Substitutions in an antibody Fv against a heavy-metal-associated domain

The target was a heavy-metal-associated domain-containing protein from the DPANN group of archaea.

Target sequence: MKKIELNIKGMHCKSCVMVIKDALTEHEGIKDAEVDLKKGKATVLYDEKLIDAAKIENIISKEGYEAKLLK

Starting Fv: VH: EVQLVESGGGLVQPGGSLRLSCVASGFTFSNHLMNWVRQAPGKGLEWLSYISSAGDYTYYADSVKGRFTISRDNAKNSMYLQMNSLRAEDTAVYYCVRLLKPHRGSLVAHLFDSWGQGTLVTVSS VL: DIVMTQSPLSLPVTPGEPASISCRSSQSLLALGTNYLDWYLQKPGQSPQLLIYLASYLESGVPDRFSGSGSGTDFTLKISRVEAEDVGVYYCMQDLDGYTFGQGTRLEIK

The site ran from a helix (Lys21, Thr25, Glu26) through a loop (His27, Glu28, Ile30) onto strands (Lys31 to Glu34, Thr43, Leu45), and included the N-terminus and another loop (Asp47, Lys49, Leu50). Numbering is sequential along each chain, and antibody residues are marked VH or VL. All structures and outcomes were predicted by a model, and none was checked by experiment. Each design was compared with the parent sequence, the best obtained up to that point.

Design 1. VH Y50R, in CDR-H2, was predicted to bind worse. The tyrosine had hydrogen-bonded to target Asp47 and rested against Leu50, whereas the arginine variant could not be placed reliably. Arginine can pair with aspartate, but it apparently did not replace a rigid ring carrying a hydroxyl.

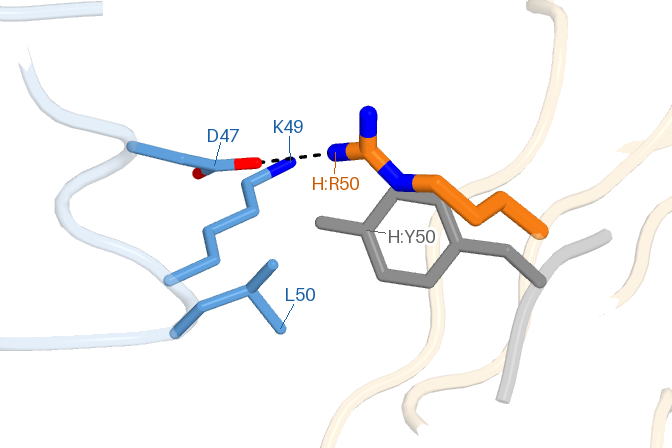
VH Y50R near target Asp47, Lys49 and Leu50, with the old side chain gray, the new one orange and target residues blue. Throughout, dashed lines are the polar contacts of just the one model drawn; the description keeps to bonds found in a majority of the models.

Design 2. VH S52M, also in CDR-H2, was predicted to be harmful. Serine had only grazed target Glu28 and Leu50, and with methionine the binding geometry became uncertain. The space beside these residues may have been too small for a longer side chain.

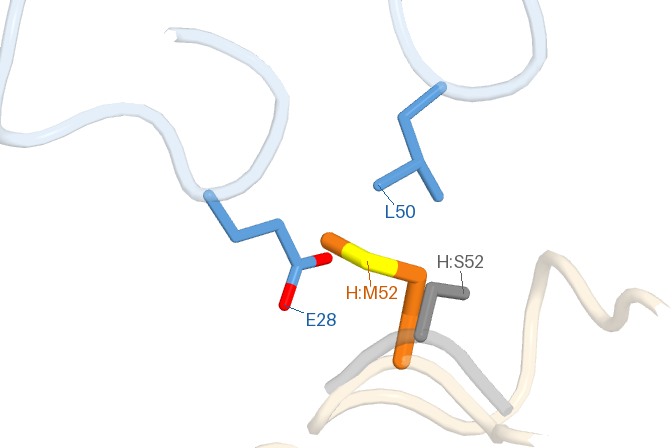
VH S52M overlaid on the parent pose, with target Glu28 and Leu50.

Design 3. In CDR-L3, VL L96F was predicted to be harmless. Leucine had made marginal contact with target Met1, Lys31 and Leu45, while phenylalanine settled against Met1. The larger hydrophobic group was accommodated without advantage and was not retained.

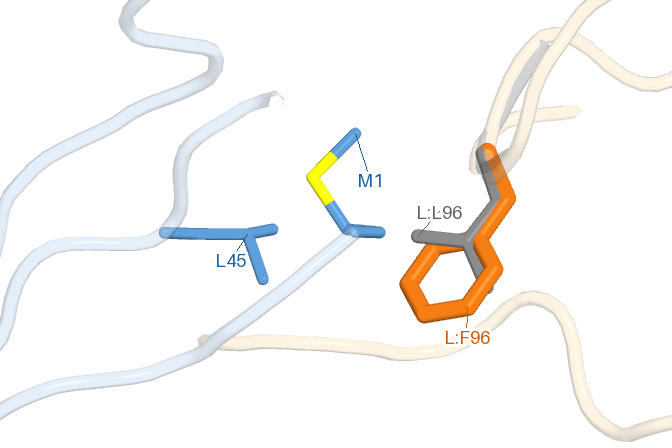
VL L96F with target Met1 and Leu45.

Design 4. VH Y59R, in CDR-H2, left predicted binding about the same. Tyrosine had lain against target Lys49, and arginine found no stable partner. VH Tyr57 took up contact with Lys49, which may have offset the loss. The parent sequence was kept.

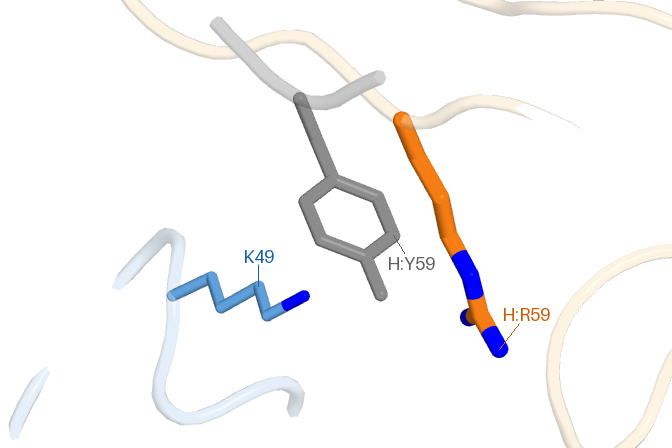
VH Y59R with target Lys49.

Design 5. The CDR-L1 substitution VL Y36E was predicted to bind far worse. The ring had covered target Lys31 and Leu45, and no dependable complex emerged with glutamate. This suggested that nonpolar contact with the leucine and the lysine's hydrocarbon stem mattered more than a potential salt bridge.

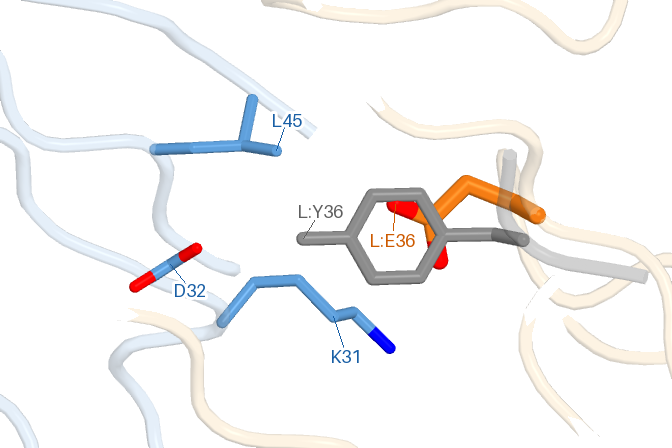
VL Y36E overlaid on the parent pose, with target Lys31, Asp32 and Leu45.

Design 6. VH Y50V was predicted to be very harmful, and the model settled on no clear arrangement. Valine is hydrophobic, but it cannot hydrogen-bond to target Asp47 and has less reach toward Leu50. Together with design 1, this pointed to a need for tyrosine's combination of shape and polarity.

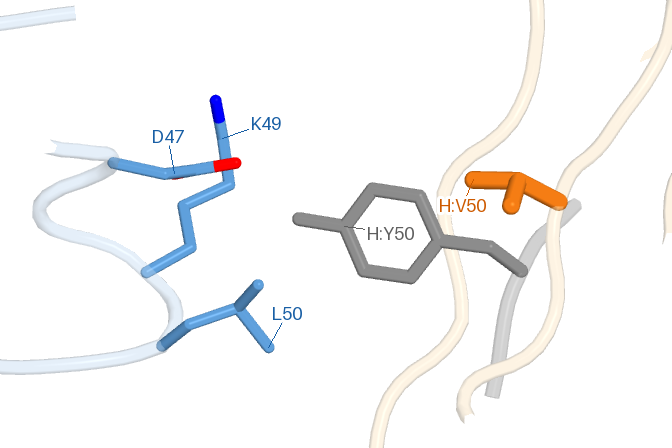
VH Y50V with target Asp47, Lys49 and Leu50.

Design 7. With VL L96D, the Fv was predicted to bind much worse. Leucine's light contacts with target Met1, Lys31 and Leu45 gave way to a poorly defined complex. Because phenylalanine had been tolerated, the likely cost was placing a charge in largely nonpolar surroundings.

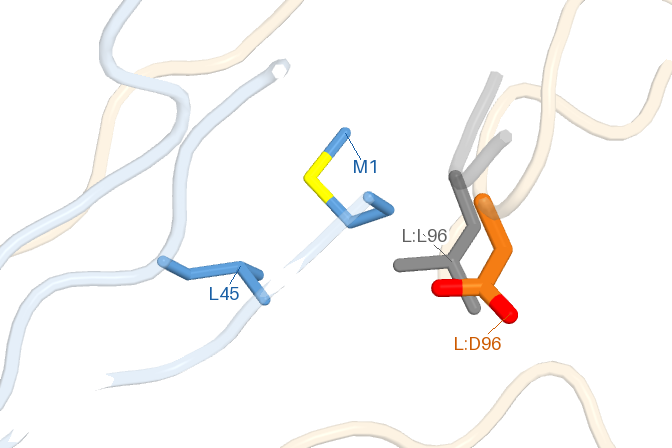
VL L96D overlaid on the parent pose, with target Met1 and Leu45.

Design 8. VL L32D, in CDR-L1, was predicted to be strongly harmful. Leucine had sat on the target's strands at Asp32, Thr43 and Leu45, and the variant had no trustworthy placement. Aspartate probably both removed hydrophobic cover and repelled target Asp32 and nearby Glu34.

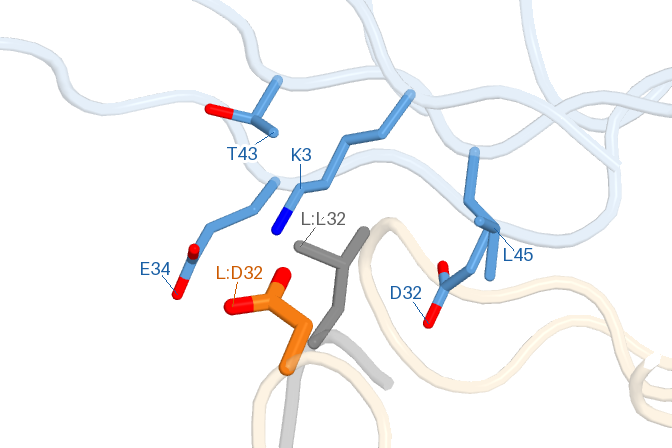
VL L32D overlaid on the parent pose, with target Lys3, Asp32, Glu34, Thr43 and Leu45.

Design 9. VH P102K, in CDR-H3, was predicted to bind better and became the parent sequence. Neither proline nor lysine touched the target consistently, and neighbouring VH Lys101 lost its hydrogen bond to the backbone of target Ile30. The contacts therefore did not explain the gain. Greater loop freedom, or added positive charge toward a site with several acidic residues, may have contributed.

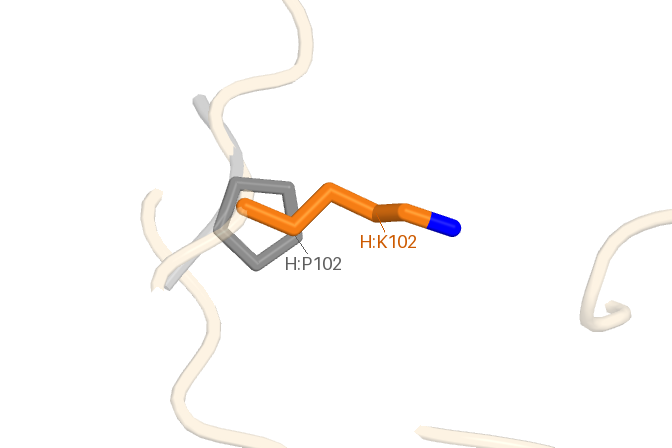
VH P102K, with no target residue close enough to draw.

Design 10. VH Y57K, in CDR-H2, was predicted to be helpful and was carried forward. Both side chains leaned on target Leu50, so this contact did not require a ring. Lysine's methylene groups could supply the packing while its charge perhaps complemented the acidic residues of the site, although no new salt bridge appeared.

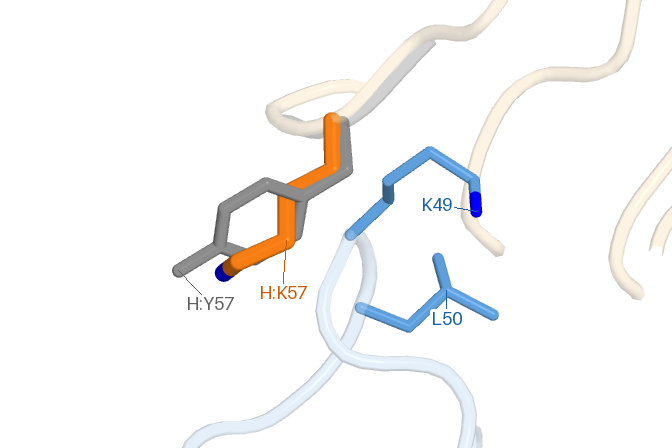
VH Y57K with target Lys49 and Leu50.

Design 11. VL Y36W was predicted to bind far worse. Where tyrosine had fitted against target Lys31 and Leu45, tryptophan left the complex unresolved. Aromatic character alone was evidently insufficient, and the results with glutamate and tryptophan together suggested a close fit around a ring of tyrosine's size.

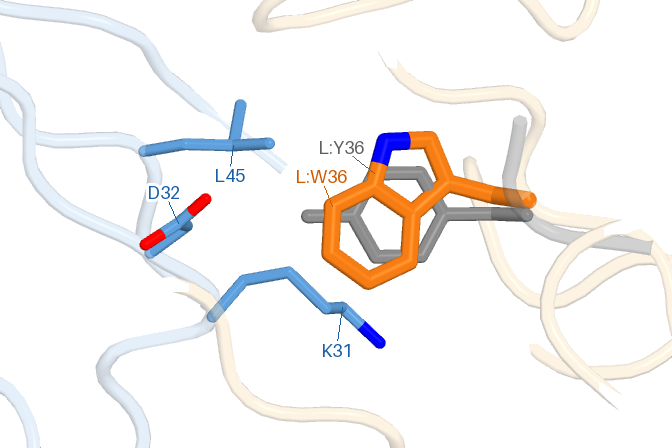
VL Y36W overlaid on the parent pose, with target Lys31, Asp32 and Leu45.

Design 12. In CDR-L2, VL E59A was predicted to be neutral and was not adopted. Neither glutamate nor alanine made lasting contact with the target, consistent with a position outside the interface.

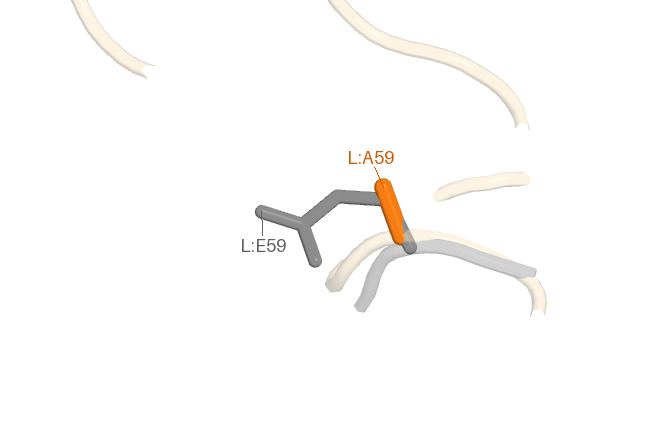
VL E59A, with no target residue close enough to draw.

Design 13. VH H103R, in CDR-H3, made little difference to predicted binding. In the parent sequence, histidine only brushed target Thr25 and Glu26. Arginine lay against Thr25 and hydrogen-bonded to its side chain and backbone. The cost of ordering and desolvating a flexible side chain may have cancelled these additions, and histidine was kept.

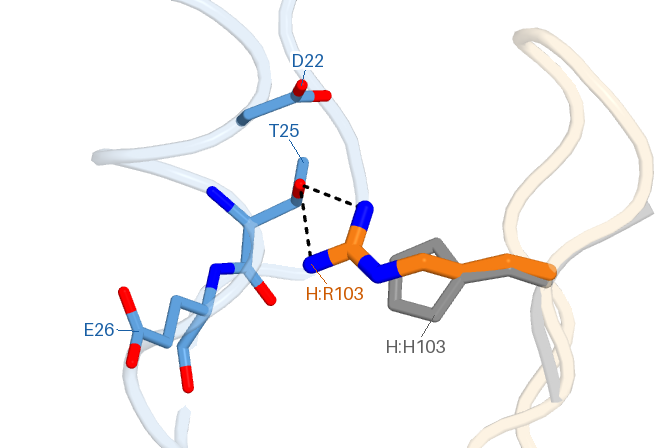
VH H103R with target Asp22, Thr25 and Glu26.

Design 14. VH S52Y was predicted to be very harmful. Tyrosine pressed against target Glu28 and Leu50, which serine had scarcely reached, and hydrogen bonds formed from VH Lys57 to the target Leu50 backbone and from VL Tyr36 to target Asp32. However, VH Leu33 lost its packing against Glu28 and Leu50, and VL Asp97 lost its bond to the target Met1 backbone. The ring appeared to displace contacts more valuable than those it created.

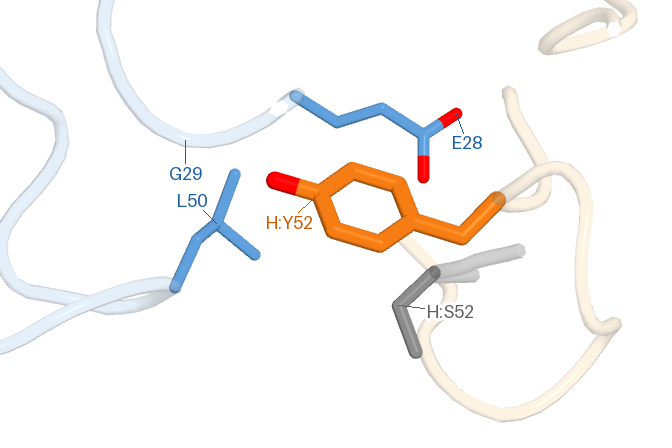
VH S52Y with target Glu28, Gly29 and Leu50.

Design 15. The CDR-H1 substitution VH L33S was predicted to bind much worse. Leucine had spanned target Glu28 and Leu50, whereas serine retained only a faint contact with Glu28. The hydrogen bond from VH Tyr50 to target Asp47 also disappeared, suggesting that leucine both filled space and supported the neighbouring interaction.

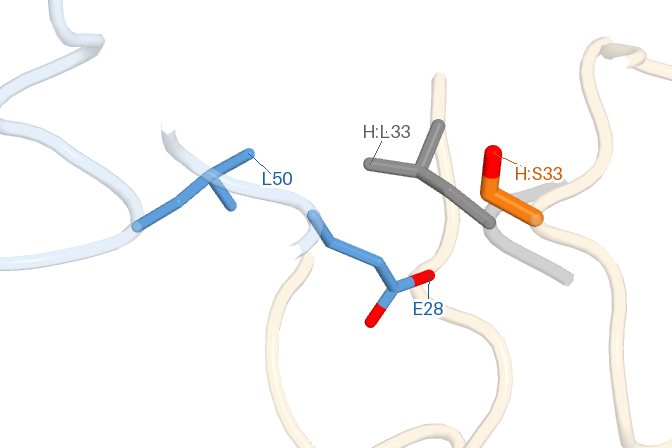
VH L33S with target Glu28 and Leu50.

Design 16. VH S52E was predicted to bind worse. Unlike serine, glutamate brought a negative charge close to target Glu28. VH Lys57 gained a hydrogen bond to the target Leu50 backbone, but VH Leu33 lost its packing against Glu28. Repulsion probably contributed, although the methionine and tyrosine results implicated size as the shared problem.

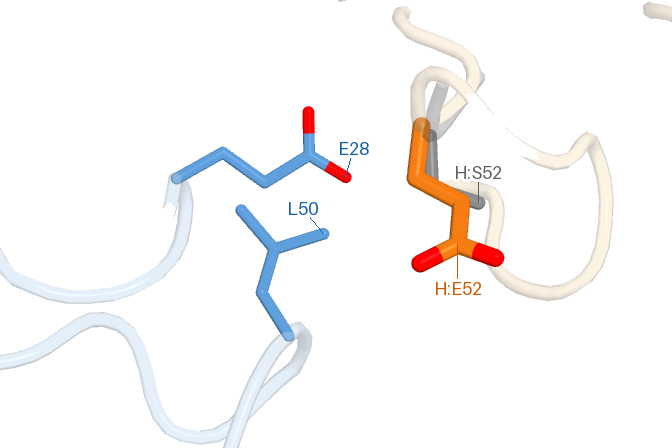
VH S52E with target Glu28 and Leu50.

Design 17. VH H110N, in CDR-H3, was predicted to be helpful and entered the parent sequence. Histidine had packed against target Lys31, which asparagine only skimmed. Meanwhile, VH Lys101 regained its hydrogen bond to the backbone of target Ile30 and gave up one to the Glu26 backbone. The smaller residue may have let the loop seat more favourably, but the contacts did not establish a cause.

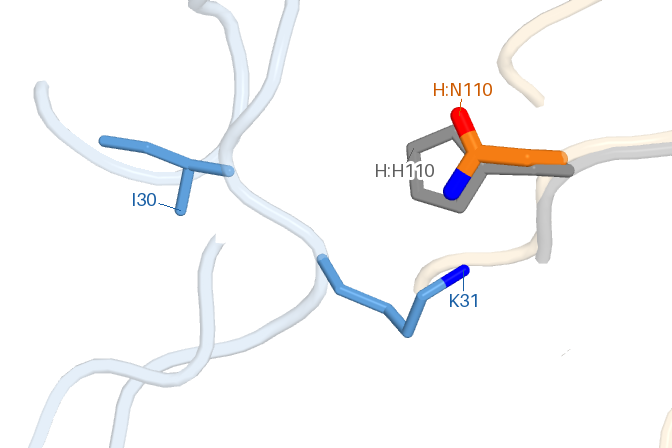
VH H110N with target Ile30 and Lys31.

Design 18. VL E59A, repeated on the new parent sequence, was again predicted to be harmless. Neither residue engaged the target steadily, and the substitution was not retained.

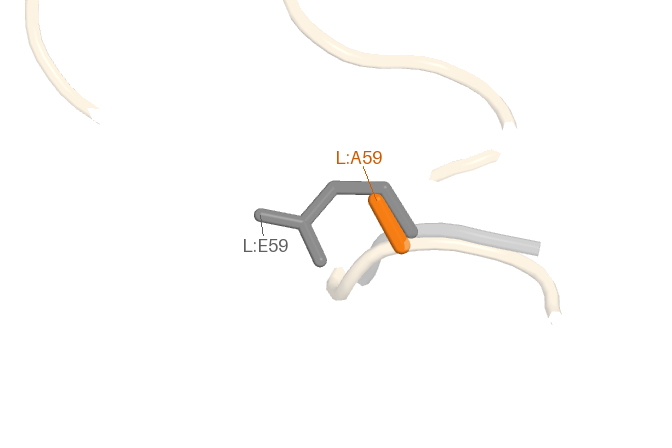
VL E59A, with no target residue near enough to show.

The best sequence was design 17, which combined VH P102K, Y57K and H110N and was predicted to bind far better than the starting Fv. Its interface was modelled with confidence.

Final Fv: VH: EVQLVESGGGLVQPGGSLRLSCVASGFTFSNHLMNWVRQAPGKGLEWLSYISSAGDKTYYADSVKGRFTISRDNAKNSMYLQMNSLRAEDTAVYYCVRLLKKHRGSLVANLFDSWGQGTLVTVSS VL: DIVMTQSPLSLPVTPGEPASISCRSSQSLLALGTNYLDWYLQKPGQSPQLLIYLASYLESGVPDRFSGSGSGTDFTLKISRVEAEDVGVYYCMQDLDGYTFGQGTRLEIK

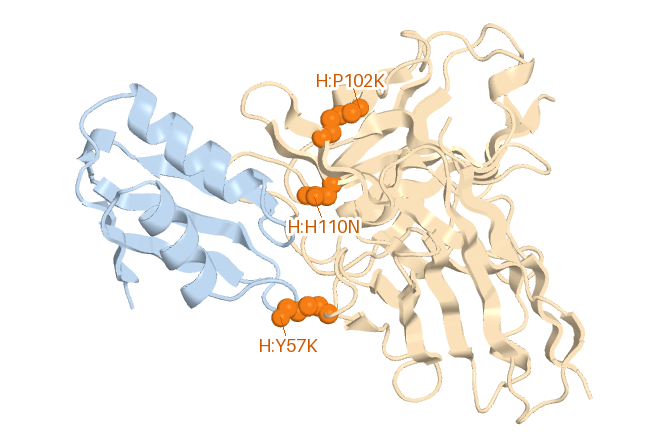
The final complex, with the target pale blue, the Fv pale orange and side chains that differ from the start as orange spheres.

Overall, the predictions favoured closely fitted side chains around two target leucines. At target Leu50, they favoured hydrophobic VH Leu33, the ring and hydroxyl of VH Tyr50, which also bonded to target Asp47, and a residue as small as serine at VH 52. On the strands around target Leu45 and Lys31, they favoured VL Leu32, VL Tyr36 and a nonpolar residue at VL 96. Hydrogen bonds completed the modelled interface at positions that were never varied: VH Ser53 to target Glu28, VH Lys101 to the target Thr25 and Ile30 backbone, VH Ser106 to target Lys21, and VL Asp95 and Asp97 to target Lys31 and Met1, respectively.

Around this core, the predictions favoured lysine at VH 57 and VH 102 and asparagine at VH 110, while tolerating arginine at VH 59 or VH 103. They argued against acidic residues at VL 32, 36 or 96, extra bulk at VH 52 or VL 36, shrinking VH Leu33 and replacing VH Tyr50. Additional contacts alone were a poor guide to predicted binding, particularly when they displaced existing packing.